Mutating a minibinder against an RCK N-terminal domain-containing protein

The target is an RCK N-terminal domain-containing protein from Nitrobacteraceae.

Target sequence: MIVTEVQDQAIAARIALIVGADRFDQLFQAVRFDELDGDILYVYARDEDSAAEMEDEFALHISIVASKILDRQINVVLVLPRQLMKSDL

Starting binder: SLSLEESGREIARLLVAGYDSPEAQEVIKAIVRSVYLQGYSLLEILKAVARALSSDYASEPNTPKMRKVRAHLRKLFEEMVGRELERERAARQ

Every structure and binding outcome here is a computed prediction, not a measurement.

If the binder is given Ser54Lys, it is predicted to bind worse. Ser54, on helix 3, hydrogen bonds to target Asp39 and rests against target Ile40. Lysine makes a salt bridge with that aspartate, but binder Asn62 loses its hydrogen bond to the backbone of target Asn75, and other packing shifts. The longer side chain may cost its neighbours more than it gains. The starting design remains the incumbent, the best so far.

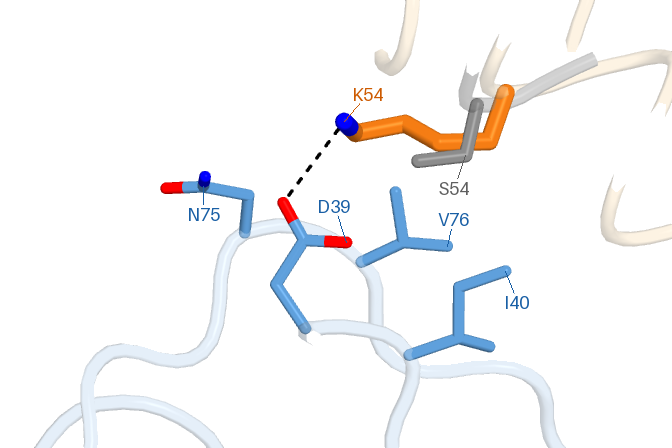
Ser54Lys beside target Asp39, Ile40, Asn75 and Val76, with the old side chain gray, the new one orange and target residues blue. Dashes in these pictures mark polar contacts in a single prediction; the discussion ignores those that don't recur across predictions.

Ala50Trp + Glu78Asn is predicted to destabilize the complex severely. Ala50, on helix 3, only grazes target Ile40, Tyr42 and Leu78, while Glu78, on helix 4, lies against target Glu48 and Pro81. The mutant has no reliably modelled binding position. Tryptophan may be too bulky here, but the two mutations cannot be judged separately.

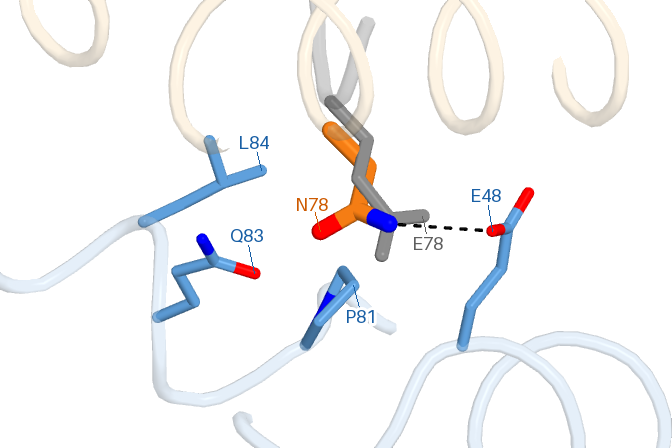
Glu78Asn with target Glu48, Pro81, Gln83 and Leu84.

Relative to the incumbent, Glu78Asp is expected to bind far worse. Glu78 already puts a negative charge close to target Glu48. Aspartate keeps that charge, with less carbon to lay against target Pro81, and it suits a helix less well. These explanations are tentative, since the mutant cannot be placed on the target with any certainty.

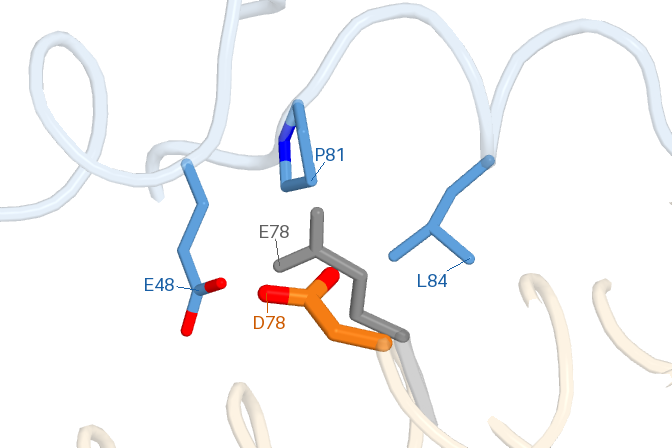
Glu78Asp laid onto the incumbent's pose, with target Glu48, Pro81 and Leu84.

For the Arg74Leu mutant, predicted binding deteriorates. From helix 4, Arg74 packs against target Ala52, Leu80 and Pro81, forms a salt bridge with target Glu55 and hydrogen bonds to the backbone of target Val79. Leucine's side chain can make neither polar interaction, which may be why no dependable docked structure emerges.

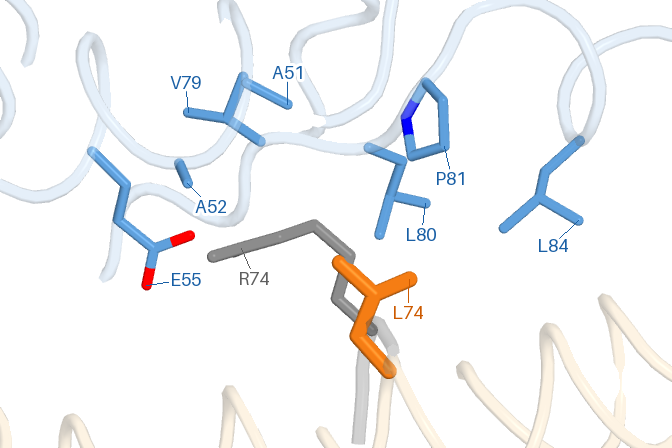
Arg74Leu with target Ala51, Ala52, Glu55, Val79, Leu80, Pro81 and Leu84.

Give the binder Tyr36Thr and it is expected to bind worse. The tyrosine, on helix 2, leans on Leu89 at the end of the target chain. Threonine makes no lasting contact with the target, presumably because it is too short to replace the ring.

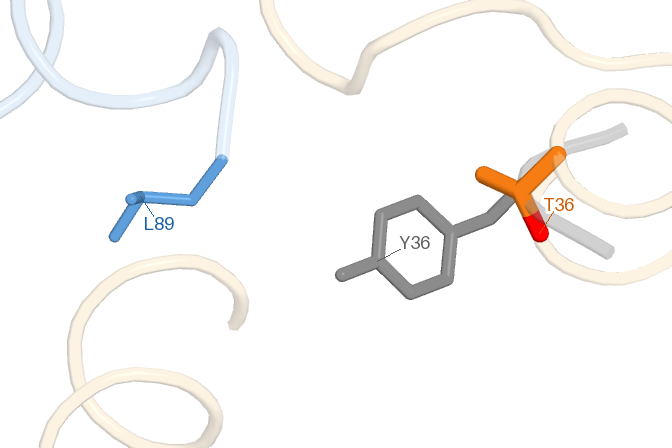
Tyr36Thr with target Leu89.

Arg70Leu is predicted to stabilize the complex. Arg70, on helix 4, forms a salt bridge with target Glu55 and covers target Val76 and Leu78, two hydrophobic strand residues. Leucine gives up the bridge but keeps the packing, suggesting that the nonpolar contact matters more here. Binder Pro61 also meets target Asn75, while binder Asn62 and Arg74 lose their hydrogen bonds to the target backbone. This mutant becomes the incumbent.

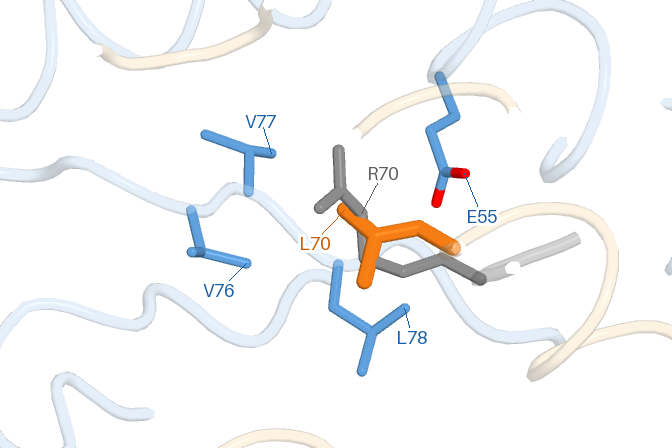
Arg70Leu with target Glu55, Val76, Val77 and Leu78.

Against that new incumbent, Leu42Val is predicted to bind far worse. Leu42, on helix 3, holds target Leu89 through both side-chain packing and a hydrogen bond between the backbones. Valine keeps neither, and binder Glu84 and Leu85 lose hold of the same residue. A shorter, beta-branched side chain seems to undo much of the site that receives the target's tail.

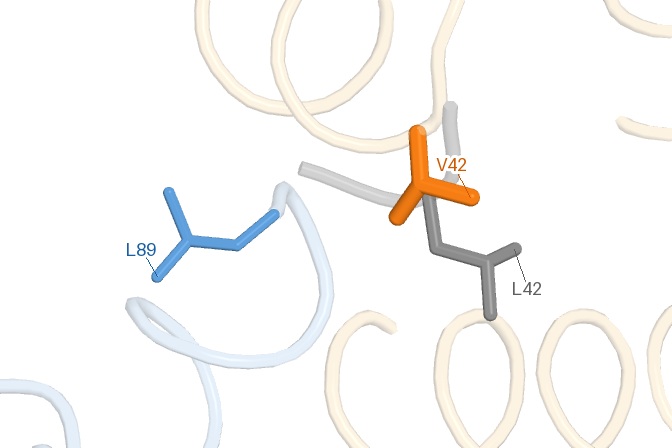
Leu42Val with target Leu89.

With Arg74Thr, computed binding weakens. Threonine still touches target Leu80, but the arginine's contacts with target Ala52 and Pro81 disappear, as does its salt bridge with target Glu55. Together with the leucine result, this suggests that position 74 needs length and positive charge.

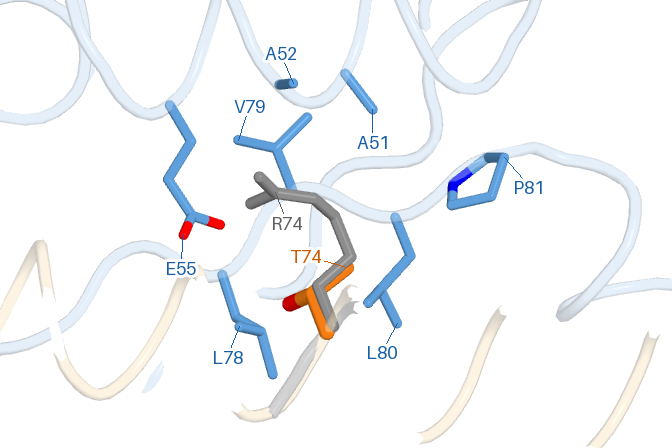
Arg74Thr with target Ala51, Ala52, Glu55, Leu78, Val79, Leu80 and Pro81.

If the binder carries Asn62Ile, it is expected to bind far worse. In the incumbent, this loop asparagine lies against target Ala59. Isoleucine contacts target Val76 instead, binder Pro61 leaves target Asn75, and distant binder Leu42 loses both its packing and its hydrogen bond with target Leu89. A hydrophobic residue in the loop may shift how the whole binder sits.

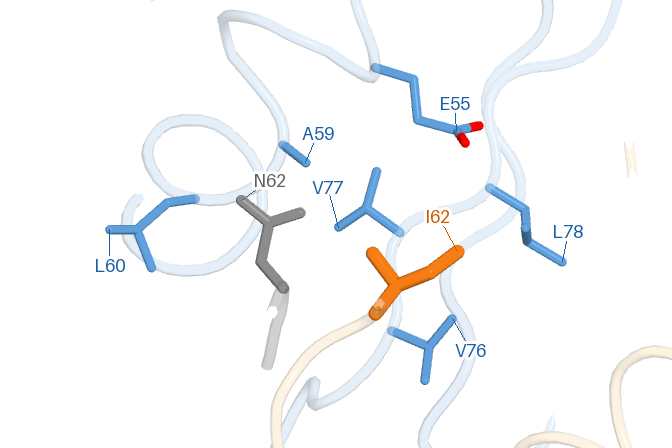
Asn62Ile with target Glu55, Ala59, Leu60, Val76, Val77 and Leu78.

Glu79Pro is predicted to leave the complex about as stable as before. Neither residue at this helix 4 position makes a persistent target contact. Binder Arg74 regains its hydrogen bond to target Val79, while binder Leu42 and Leu46 lose contact with target Leu89 and Leu80, respectively. Proline usually disturbs a helix, and the contacts do not explain why it is tolerated. The incumbent stays.

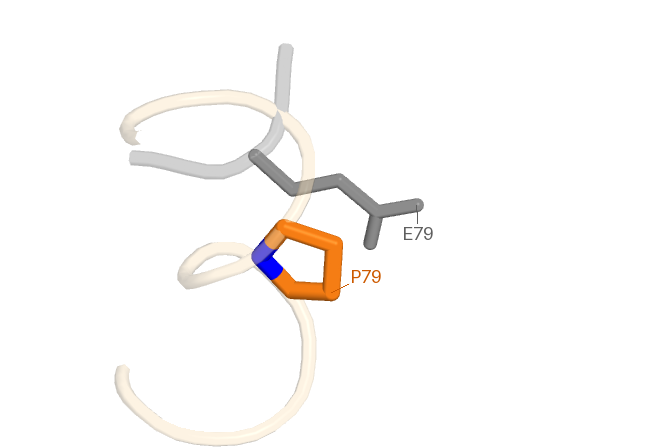
Glu79Pro, with no target residue close enough to be drawn.

Compared with the incumbent, Leu85Ala is expected to bind about the same. Leu85, on helix 4, packs against target Leu89, which alanine only brushes. No other contact changes, so this leucine appears to be a minor part of the site around the target's tail. The mutation is not kept.

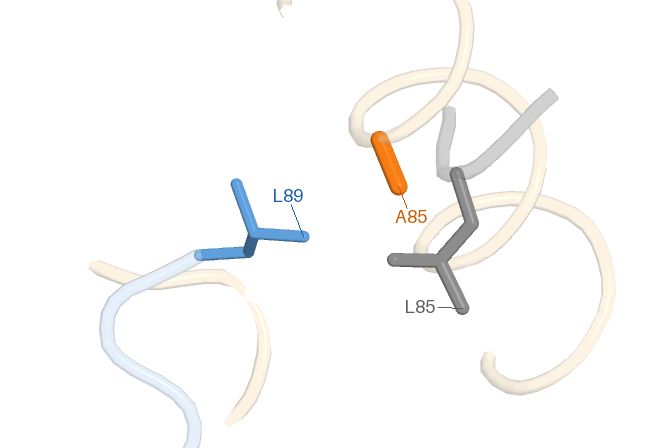
Leu85Ala with target Leu89.

For the Glu78Thr mutant, predicted binding improves greatly. Threonine removes the negative charge beside target Glu48, hydrogen bonds to that glutamate and keeps the contact with target Pro81. Binder Arg74 now also packs against target Glu48 and forms a salt bridge with it. Turning repulsion into attraction is the likely reason, consistent with aspartate offering no help. The incumbent now carries Arg70Leu + Glu78Thr.

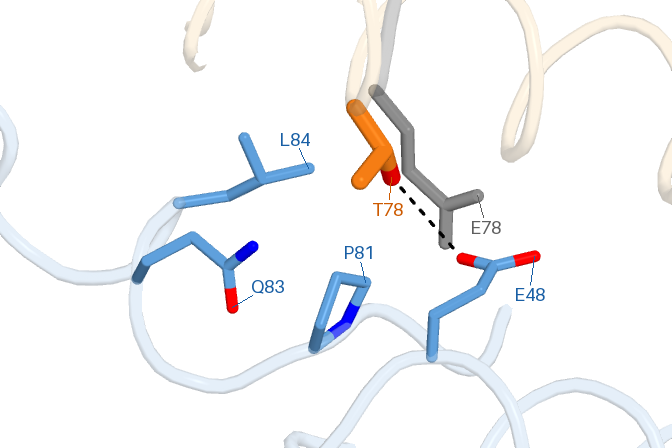
Glu78Thr with target Glu48, Pro81, Gln83 and Leu84.

Add Ala50Leu and the binder is predicted to bind far worse. The alanine sits just within reach of target Ile40, Tyr42 and Leu78, which could look like a hydrophobic gap to fill. With leucine, however, the modelled docking becomes unreliable, as it did in the mutant containing tryptophan. There is probably room for only a small side chain between helix 3 and these target strands.

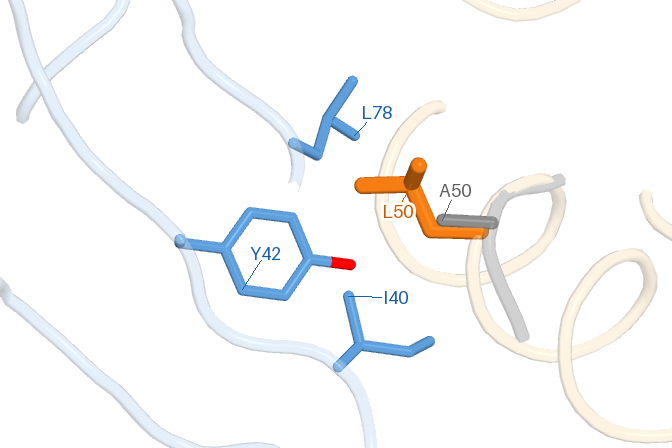
Ala50Leu laid onto the incumbent's pose, with target Ile40, Tyr42 and Leu78.

Leu42Gln + Lys47Asp is expected to destabilize the complex badly. Leu42 holds target Leu89, while Lys47, also on helix 3, forms a salt bridge with target Glu35 and lies along target Tyr42. No trustworthy bound arrangement is found for the mutant. Glutamine makes a hydrophobic contact polar and aspartate puts an acid near an acid, so either or both could be responsible.

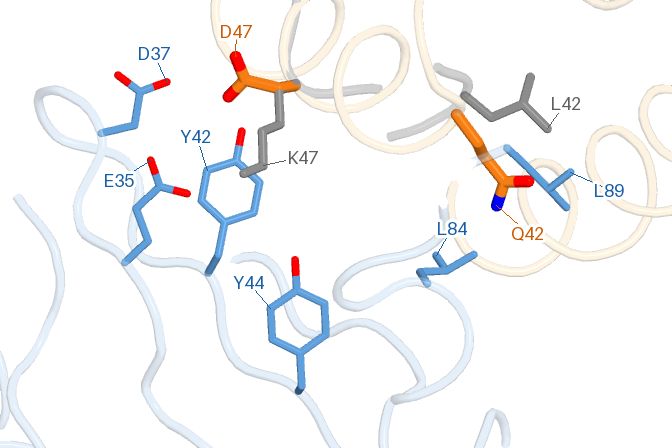
Leu42Gln + Lys47Asp laid onto the incumbent's pose, with target Glu35, Asp37, Tyr42, Tyr44, Leu84 and Leu89.

Relative to the incumbent, Leu14Lys + Leu70Arg is predicted to bind better. Position 14, on helix 1, has no sustained target contact before or after. The restored Arg70 covers target Val76 and Leu78 as leucine did, without recovering its salt bridge. Binder Asn62 and Arg74 hydrogen bond to the backbones of target Asn75 and Val79, respectively, though Arg74 leaves target Glu48. Since leucine was favoured at 70 earlier, either the preference depends on context or Lys14 helps indirectly; this mutant cannot tell us which. It becomes the incumbent, with Thr78 retained.

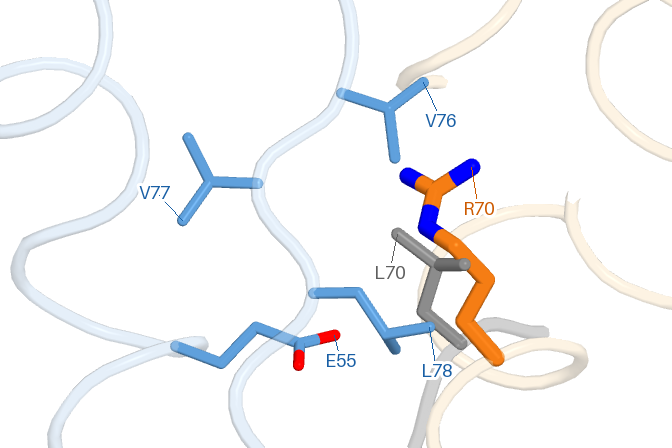
Leu70Arg with target Glu55, Val76, Val77 and Leu78.

With Arg74Asn + Glu84Lys, modelled binding deteriorates sharply. Asparagine keeps the hydrogen bond to the target Val79 backbone, but trades the salt bridge with target Glu55 for a hydrogen bond and no longer packs against target Ala51, Ala52 or Pro81. Lys84, on helix 4, touches target Leu89 as the glutamate did. The other replacements at 74 make the loss of arginine a plausible cause, though the lysine may contribute.

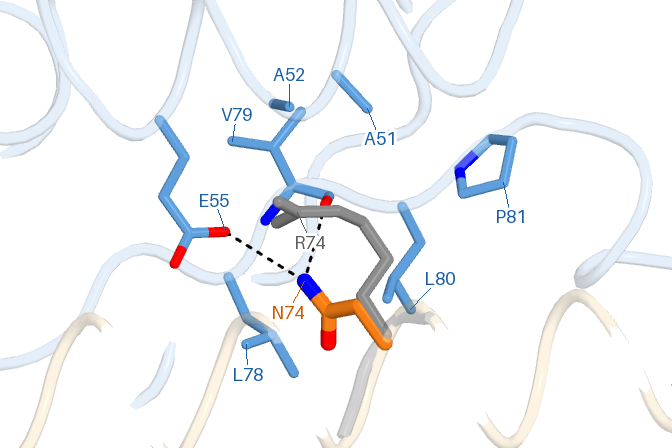
Arg74Asn with target Ala51, Ala52, Glu55, Leu78, Val79, Leu80 and Pro81.

If the binder is given Leu43Phe + Lys75Leu, it is expected to bind far worse. In the incumbent, both original residues only skim the target. Phe43, on helix 3, gains a backbone hydrogen bond with target Leu89, and Leu75, on helix 4, packs against target Glu48. Binder Arg74 bridges to that glutamate again, but both it and binder Asn62 lose their hydrogen bonds to the target backbone. These exchanges do not clearly explain so large a drop or single out either mutation.

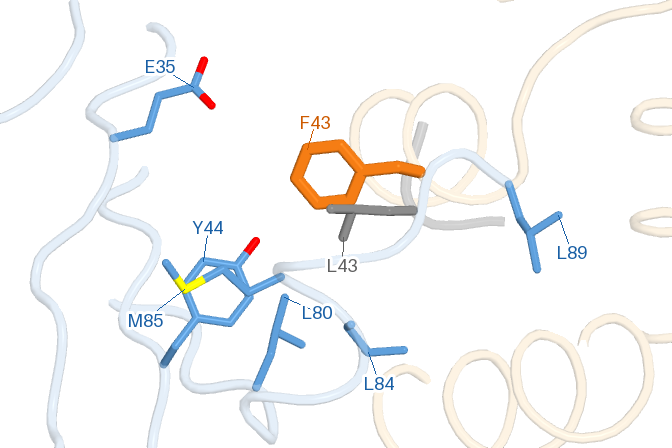
Leu43Phe with target Glu35, Tyr44, Leu80, Leu84, Met85 and Leu89.

Thr78Leu is predicted to destabilize the complex. Threonine here nestles against target Glu48, Pro81 and Leu84. Leucine keeps the first two contacts but touches target Gln83 in place of Leu84. Binder Asn62 also loses its hydrogen bond, and binder Arg70 slips off target Val76. Being uncharged is apparently not enough, and threonine's compact shape and hydroxyl may both suit this spot. The incumbent stays.

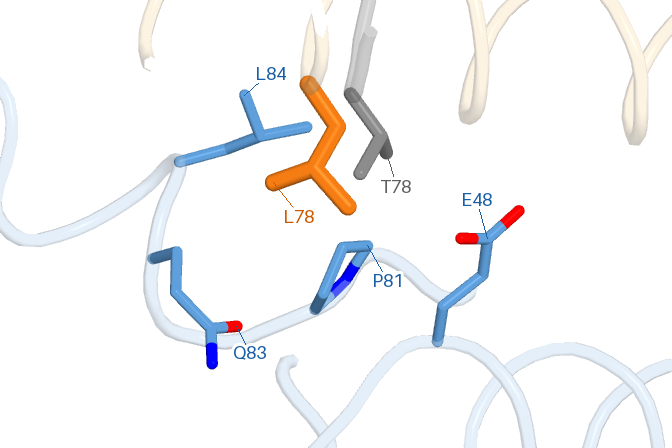
Thr78Leu with target Glu48, Pro81, Gln83 and Leu84.

The best design overall is the starting binder with Leu14Lys + Glu78Thr, position 70 having returned to arginine. It is predicted to bind far better than the start, with a confidently modelled interface.

Final binder: SLSLEESGREIARKLVAGYDSPEAQEVIKAIVRSVYLQGYSLLEILKAVARALSSDYASEPNTPKMRKVRAHLRKLFTEMVGRELERERAARQ

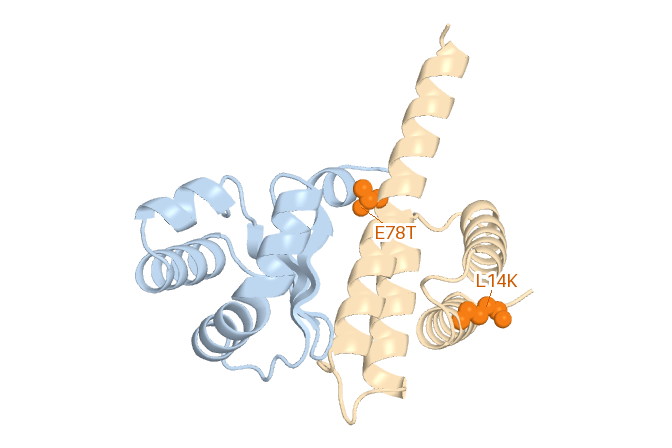
The whole final complex, with the target pale blue, the binder pale orange and side chains that differ from the start shown as orange spheres.

On helix 4, the predictions favour a long, positive Arg74 reaching target Glu55 and packing around target Leu80 and Pro81. They favour threonine at binder position 78, beside target Glu48, over an acid or a larger leucine. Position 70 appears to need enough nonpolar surface to cover target Val76 and Leu78, which leucine and arginine both supply.

On helix 3, they favour small residues at 50 and 54, and the best design keeps Lys47 and Arg51 paired with target Glu35 and Asp37, though neither is tested alone. In the models, target Leu89 is best held by binder Leu42 and Tyr36, with binder Leu85 apparently dispensable, and the binder's loop does better with Asn62 than with isoleucine. The predictions argue against adding bulk at 50, shortening 36, 42 or 74, and placing a negative charge next to the target's acidic residues.